Biochemist: The surface this nanobody covers belongs to a DUF427 domain-containing protein from Methylobacteriaceae.

The target sequence is: MAADGRTLKVVHRASGTVLAEGPTGWGMTRFDGGIYIRRRHLVGGTFSVGIVPGLCVYKGFYLSLDYTPPDGPVERALGWIYVVPNPLLPFIWYRVAVPKDHPALDCIA

The starting nanobody is: QVQLVESGGGLVQAGGSLRLSCAASGRTSSIYTMGWFRQAQGKEREFVATINLANGNTYYTNSVKGRFTISRDDATNTVYLQMNSLKPEDTAIYYCAALVVDFGFLGRIAQFYDYWGQGTQVTVSS

Folding the sequences together gives this model.
Amino acid sequence: MAADGRTLKVVHRASGTVLAEGPTGWGMTRFDGGIYIRRRHLVGGTFSVGIVPGLCVYKGFYLSLDYTPPDGPVERALGWIYVVPNPLLPFIWYRVAVPKDHPALDCIA
Amino acid sequence: QVQLVESGGGLVQAGGSLRLSCAASGRTSSIYTMGWFRQAQGKEREFVATINLANGNTYYTNSVKGRFTISRDDATNTVYLQMNSLKPEDTAIYYCAALVVDFGFLGRIAQFYDYWGQGTQVTVSS
Repeated sequence: MAADGRTLKVVHRASGTVLAEGPTGWGMTRFDGGIYIRRRHLVGGTFSVGIVPGLCVYKGFYLSLDYTPPDGPVERALGWIYVVPNPLLPFIWYRVAVPKDHPALDCIA
Repeated sequence: QVQLVESGGGLVQAGGSLRLSCAASGRTSSIYTMGWFRQAQGKEREFVATINLANGNTYYTNSVKGRFTISRDDATNTVYLQMNSLKPEDTAIYYCAALVVDFGFLGRIAQFYDYWGQGTQVTVSS
């Protein structure tokens, strides 16, 4: 958990890639089991929109995101992105989100 | 971060040509897609063309197909928009934009673009 707004890193374990790095808070927001990342803080590998849509009645409609590290195989549906978001939750709008406790990821504060 | 700077705009007669340039600087290795949008006076910003920097695929809005060509120079991190057979309705501010996420078919939607240039004016007189 990020205790005081310091830099948060999200590392893809298998490749060692830091996929995201930024300040905890508005830039890297922990919310409802996910980390919602401003795209300026994505630093390694590529997220791609997958074909699996979803609905959270609270947060809105989302698409799955696959993650491709620079030198490794695709992690299918590692994240998600809200494309029709709840307007009252500005910190999730069109952000790349990843689960905070996924086996493929290390979240380091 | 990524900074985008457009150049090449100006005044040209109908039927003429212009070539726009967009130079990218900063963390350019994170860019997946670059594109051009335009905004005419009193209208919403509209999609013109995109190029996927991983595979070179290009996409164009229908009104510019066959007249405009988007291309890239990887050595200089620059994309170009060659605009031929210009018409007065092509008059607009042209914006360069960049994406760091592969949005597939959603890459035509300006709302999802991460970085924007300042714009360059293109005016086509009749």

What does that surface offer?

Structural biologist: A short helix carrying Arg39 and Arg40, a strand from Thr46 to Val49, and nearby hydrophobic residues, including Ile81, Val83 and Tyr94. The nanobody reaches them mostly through its CDR3 loop. Numbering is sequential along each chain, with no antibody scheme. All the structures and binding effects we discuss are computed, and none is measured.

Biochemist: How does predicted affinity respond to changing the binder's tyrosine 32 to arginine?

Structural biologist: It rises. In CDR1, Tyr32 only rests against the target's Thr46. Arginine keeps that contact and adds hydrogen bonds to Thr46 and the Gly45 backbone, so a long, flexible donor seems to suit this spot. This variant becomes the incumbent, the best design so far and the basis for further changes.

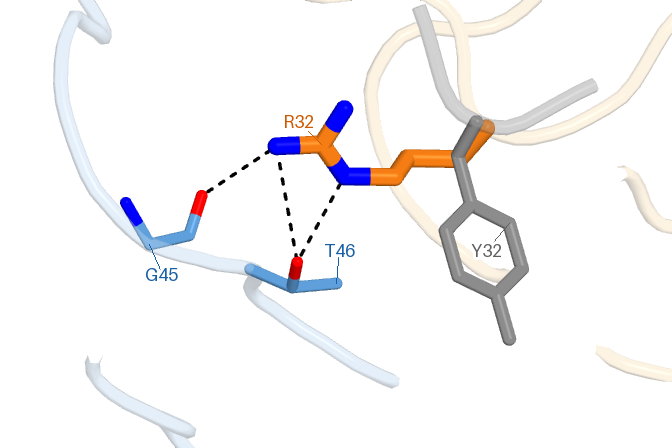
Tyrosine 32 to arginine, with the old side chain gray, the new one orange, and target Gly45 and Thr46 blue. These views use one predicted model apiece and draw its polar contacts as dashes; the text goes by what most predictions agree on, which may be fewer bonds.

Biochemist: Does aspartate 102 to valine sacrifice predicted binding strength?

Structural biologist: Yes, heavily. Asp102, in CDR3, pairs its backbone with the target's Phe47 and Val49 and lies against Ser48. With valine, no reliable binding arrangement emerges. Valine can form the same backbone bonds, so those contacts don't explain the loss. Aspartate stays.

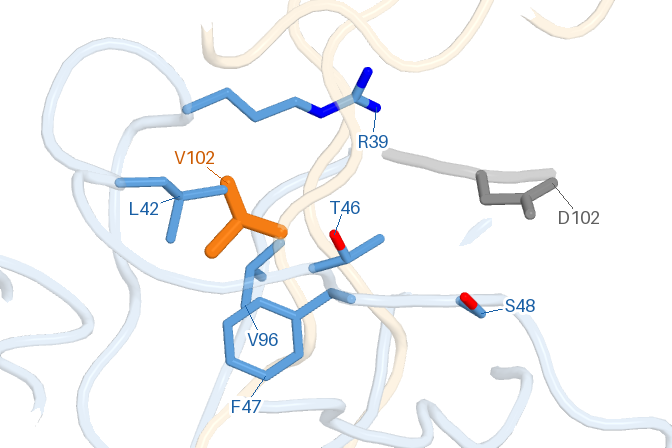
Aspartate 102 to valine, laid onto the earlier pose, with target Arg39, Leu42, Thr46, Phe47, Ser48 and Val96.

Biochemist: By your best estimate, does aspartate 114 to tryptophan strengthen, weaken or preserve binding?

Structural biologist: It weakens it greatly, by this estimate. Asp114, in CDR3, sits against the target's Arg39 and forms a salt bridge with it. Tryptophan removes the charge and adds bulk, either of which could be why the variant has no dependable placement.

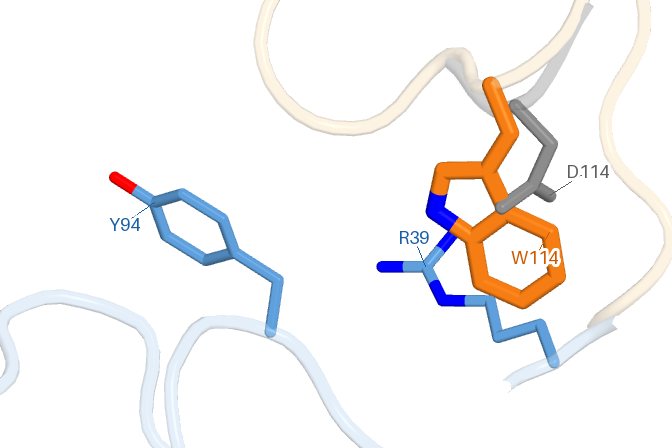
Aspartate 114 to tryptophan, laid onto the earlier pose, with target Arg39 and Tyr94.

Biochemist: Is predicted binding preserved, improved or reduced after glycine 107 to alanine?

Structural biologist: Improved. Neither residue makes lasting contact with the target from this CDR3 position. Alanine allows fewer backbone conformations and may steady the loop, though that is an inference. Ala107 joins Arg32 in the incumbent.

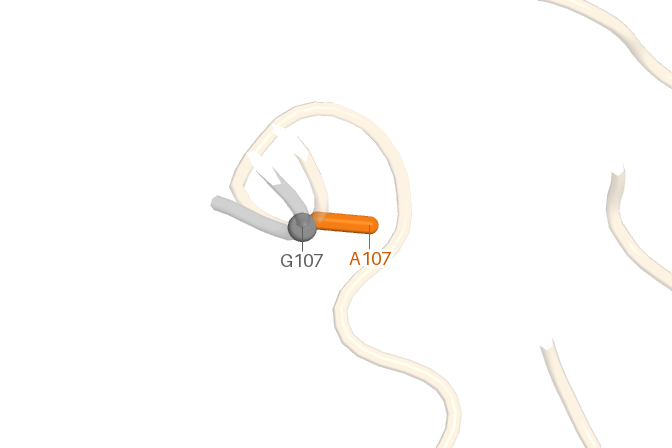
Glycine 107 to alanine, with no target residue close enough to draw.

Biochemist: What's aspartate 114 to asparagine likely to do to binding?

Structural biologist: Likely diminish it. Asparagine is about aspartate's size but neutral. It loses the salt bridge and only grazes the target's Arg39, while the binder's Gln111 loses its hydrogen bond and packing with target Tyr94. That suggests the charge helps here, so Asp114 stays.

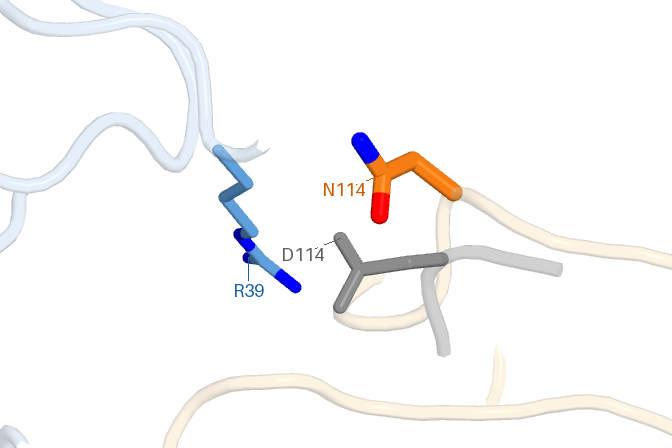
Aspartate 114 to asparagine, with target Arg39.

Biochemist: Describe the effect of leucine 99 to phenylalanine on predicted affinity.

Structural biologist: It falls steeply. Leu99, near the start of CDR3, only brushes the target's Arg39, yet with phenylalanine the complex cannot be placed convincingly. Perhaps the ring disturbs the base of the loop. Leucine remains.

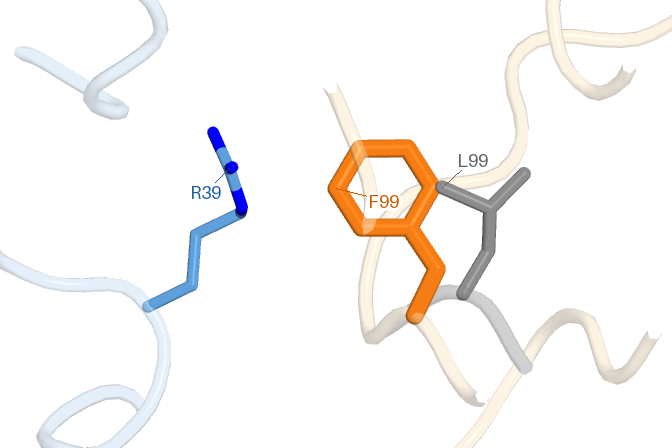
Leucine 99 to phenylalanine, with target Arg39.

Biochemist: Do arginine 27 to lysine and leucine 106 to glutamine, made together, cost binding strength?

Structural biologist: Yes, the prediction is weaker. Arg27, in CDR1, hydrogen-bonds to the target backbone at Arg40 and Leu42, whereas lysine keeps only the Arg40 bond. In CDR3, glutamine loses Leu106's light touch on target Val49 and Leu63. Either change could be responsible, and neither is kept.

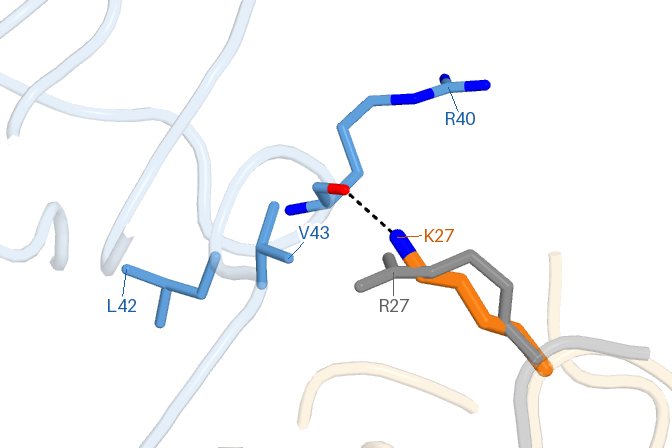
Arginine 27 to lysine, with target Arg40, Leu42 and Val43.

Biochemist: Would you estimate that phenylalanine 105 to proline strengthens, weakens or preserves binding?

Structural biologist: It roughly preserves it, by this estimate. Neither side chain engages the target consistently, and this part of CDR3 apparently tolerates proline's restricted backbone. Without a gain, the incumbent stands.

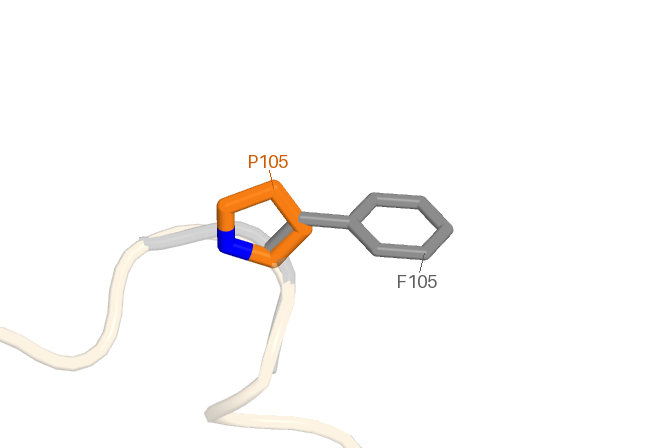
Phenylalanine 105 to proline, with no target residue within drawing range.

Biochemist: With aspartate 114 to phenylalanine, is predicted binding preserved, improved or reduced?

Structural biologist: Sharply reduced. The salt bridge to target Arg39 becomes impossible, and no credible complex emerges. Aromatic rings can stack against arginine, but both tried here fare worse than asparagine, suggesting that bulk compounds the loss of charge. Asp114 stays.

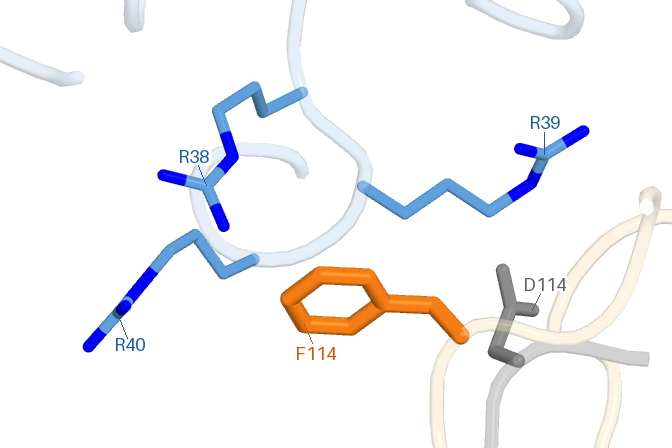
Aspartate 114 to phenylalanine, with target Arg38, Arg39 and Arg40.

Biochemist: What is the likely effect of arginine 32 to lysine?

Structural biologist: Likely little or none. Lysine reproduces the hydrogen bonds to target Gly45 and Thr46, along with the packing on Thr46. Either long, positively charged donor seems to serve, and the incumbent keeps arginine.

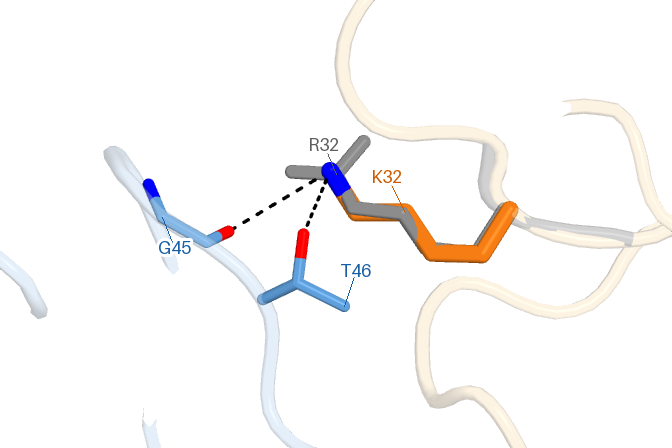
Arginine 32 to lysine, with target Gly45 and Thr46.

Biochemist: What happens to predicted affinity with leucine 106 to aspartate?

Structural biologist: It drops a long way. Leucine skims the target's Val49 and Leu63, while the aspartate variant has no trustworthy fit. A charge beside those hydrophobic side chains would plausibly be costly, since they cannot replace the water it gives up. Leucine stays.

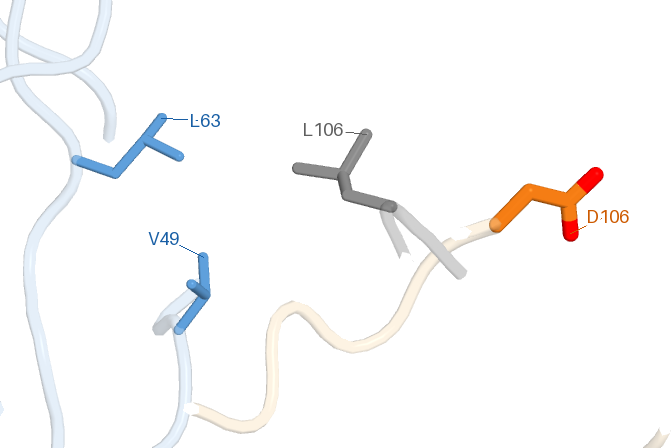
Leucine 106 to aspartate, with target Val49 and Leu63.

Biochemist: Does tyrosine 115 to lysine give up any predicted strength?

Structural biologist: No, strength is about the same. Tyr115, at the end of CDR3, has a faint contact with target Arg40 that lysine lacks. The neighboring Asp114 also loses its packing and salt bridge with target Arg39. The contacts don't explain why that is tolerated, and it cautions against crediting the salt bridge alone for aspartate's advantage. The incumbent is unchanged.

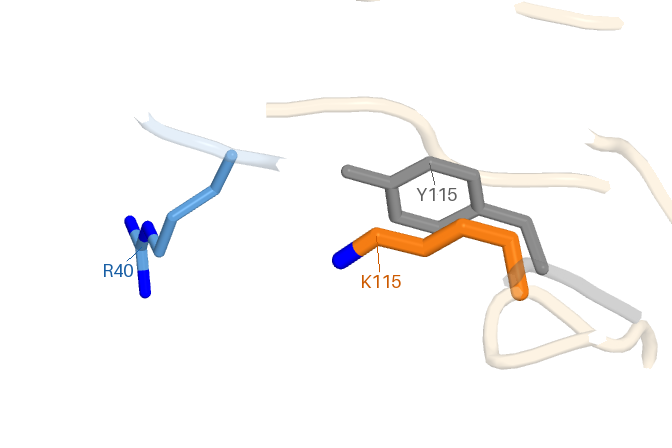
Tyrosine 115 to lysine, with target Arg40.

Biochemist: What's your estimate for leucine 106 to serine: stronger, weaker or unchanged binding?

Structural biologist: Weaker, by this estimate. Small, polar serine loses the glancing contacts with target Val49 and Leu63. Every polar replacement here has accompanied a decline, although glutamine came with another change. Hydrophobic character seems useful, and Leu106 remains.

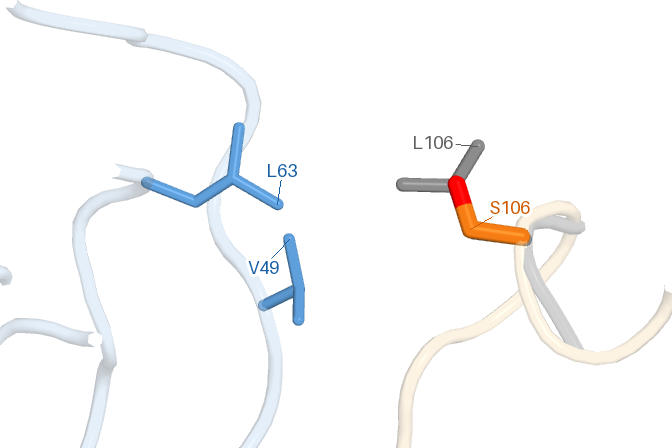
Leucine 106 to serine, with target Val49 and Leu63.

Biochemist: Does leucine 99 to glutamine leave predicted binding preserved, improved or reduced?

Structural biologist: Reduced. The marginal contact with target Arg39 disappears, as do two hydrogen bonds elsewhere: binder Gln111 to target Tyr94, and the binder's Phe112 backbone to Arg39. Since a larger ring and a polar chain both do worse, leucine may support the loop through its size and hydrophobicity. It stays.

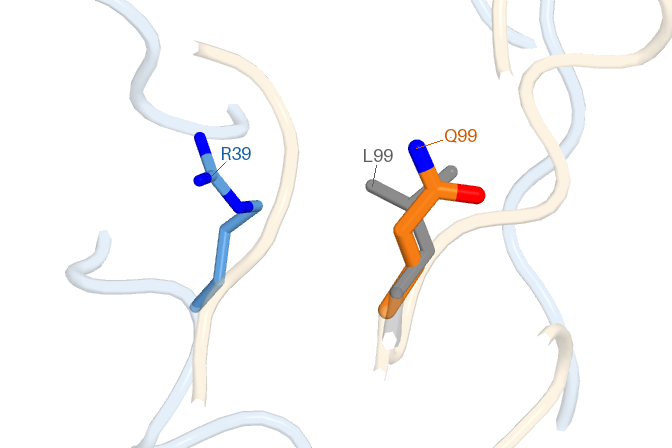
Leucine 99 to glutamine, with target Arg39.

Biochemist: What's aspartate 102 to valine likely to do on the present incumbent?

Structural biologist: Likely enhance binding. Valine keeps the backbone bonds to target Phe47 and Val49 and the packing on Ser48. Its branched side chain favors an extended backbone, which could suit this strand pairing. The same change fared far worse earlier, however, and the only sequence difference is Ala107. Its effect may depend on the loop's shape, or the earlier prediction may be unreliable; the contacts don't settle it. Val102 enters the incumbent.

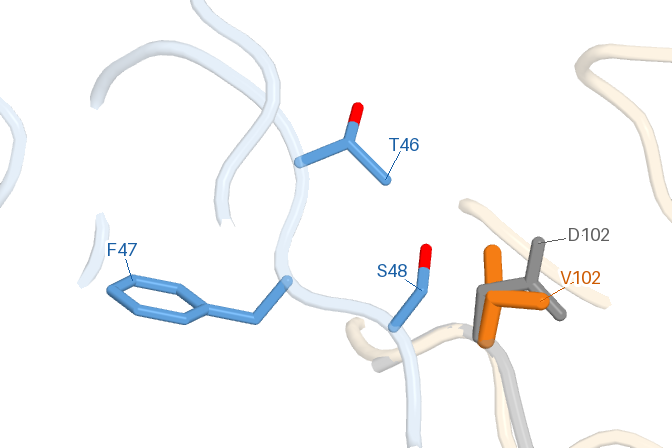
Aspartate 102 to valine, with target Thr46, Phe47 and Ser48.

Biochemist: How does predicted affinity move with phenylalanine 103 to methionine plus isoleucine 109 to arginine?

Structural biologist: It rises. Both positions are in CDR3. Methionine keeps Phe103's packing against target Val49 and Ile81 but leaves Arg39, which the binder's Val101 now contacts. Position 109 has no persistent target contact either way, and binder Gln111 loses its hydrogen bond to target Tyr94. Flexible methionine may fit better, or arginine may suit an exposed position, but their effects cannot be separated. Both join the incumbent.

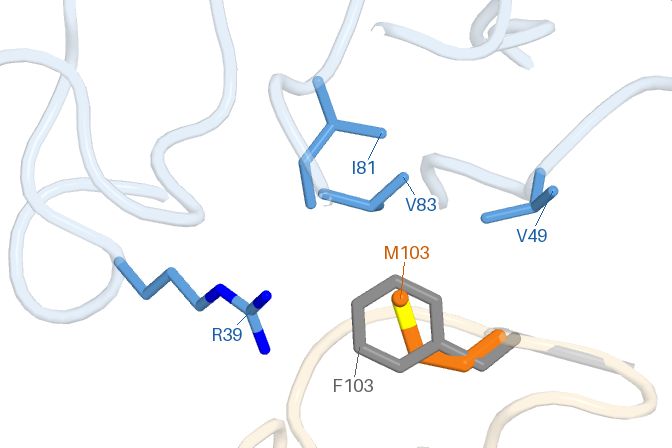
Phenylalanine 103 to methionine, with target Arg39, Val49, Ile81 and Val83.

Biochemist: In this background, does phenylalanine 105 to proline sacrifice predicted strength?

Structural biologist: No, it is essentially preserved again. Neither residue settles against the target, even with the surrounding loop altered. The incumbent retains phenylalanine.

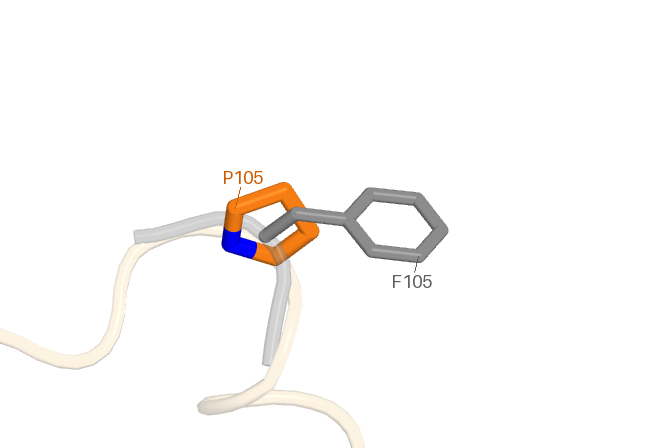
Phenylalanine 105 to proline, with no target residue near enough to show.

Biochemist: Do you estimate that arginine 32 to tyrosine with valine 102 to aspartate strengthens, weakens or preserves binding?

Structural biologist: It weakens it, by this estimate. Both changes restore starting residues. Tyr32 still lies against target Thr46 but loses the hydrogen bonds to it and Gly45. Asp102 keeps the backbone pairing and packing, and even adds a hydrogen bond to target Ser48. The decline agrees with the earlier gains from arginine and valine, though this pair cannot apportion it. Neither reversal is kept.

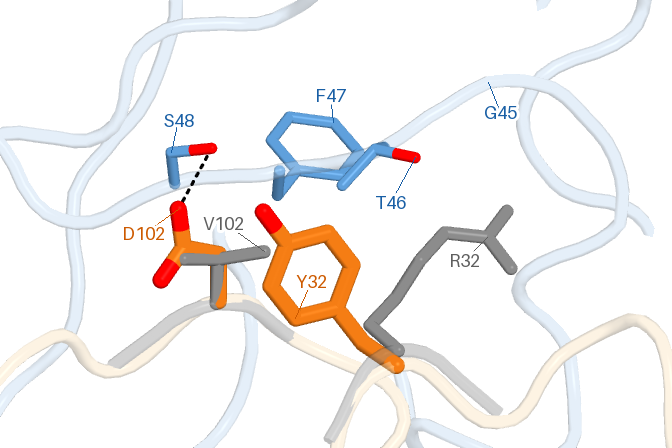
Valine 102 to aspartate and arginine 32 to tyrosine, with target Gly45, Thr46, Phe47 and Ser48.

Biochemist: Which design comes out best overall?

Structural biologist: The incumbent carrying Arg32, Val102, Met103, Ala107 and Arg109. Its predicted binding is far better than the starting nanobody's, and its interface is modelled with confidence.

Its sequence is: QVQLVESGGGLVQAGGSLRLSCAASGRTSSIRTMGWFRQAQGKEREFVATINLANGNTYYTNSVKGRFTISRDDATNTVYLQMNSLKPEDTAIYYCAALVVVMGFLARRAQFYDYWGQGTQVTVSS

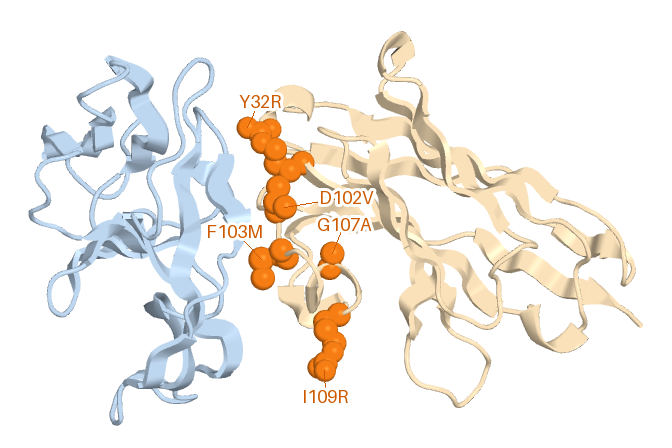
The whole final complex, with the target pale blue, the binder pale orange, and side chains that differ from the start as orange spheres.

Biochemist: So what does this target want from a binder?

Structural biologist: The predictions favor long hydrogen-bond donors in CDR1: arginine or lysine at 32 for target Gly45 and Thr46, and probably arginine at 27 for the target backbone at Arg40 and Leu42. In CDR3, they favor backbone pairing from position 102 to target Phe47 and Val49, with valine preferred there when Ala107 is present.

Hydrophobic side chains surround that pairing. The binder's Val101 meets target Phe47, Met103 meets Val49 and Ile81, Leu106 ends up against Val83, and Phe112 covers Val83 and Tyr94. The target's Arg39 is held by the binder's Val100, Val101, Phe112 backbone and Asp114, where a small acidic side chain is favored.

The predictions argue against aromatic or neutral replacements at 114, polar or especially acidic ones at 106, and added bulk or polarity at 99. Position 105 tolerates proline, while leucine at 99 and alanine at 107 are favored despite little or no target contact, probably because they shape the loop.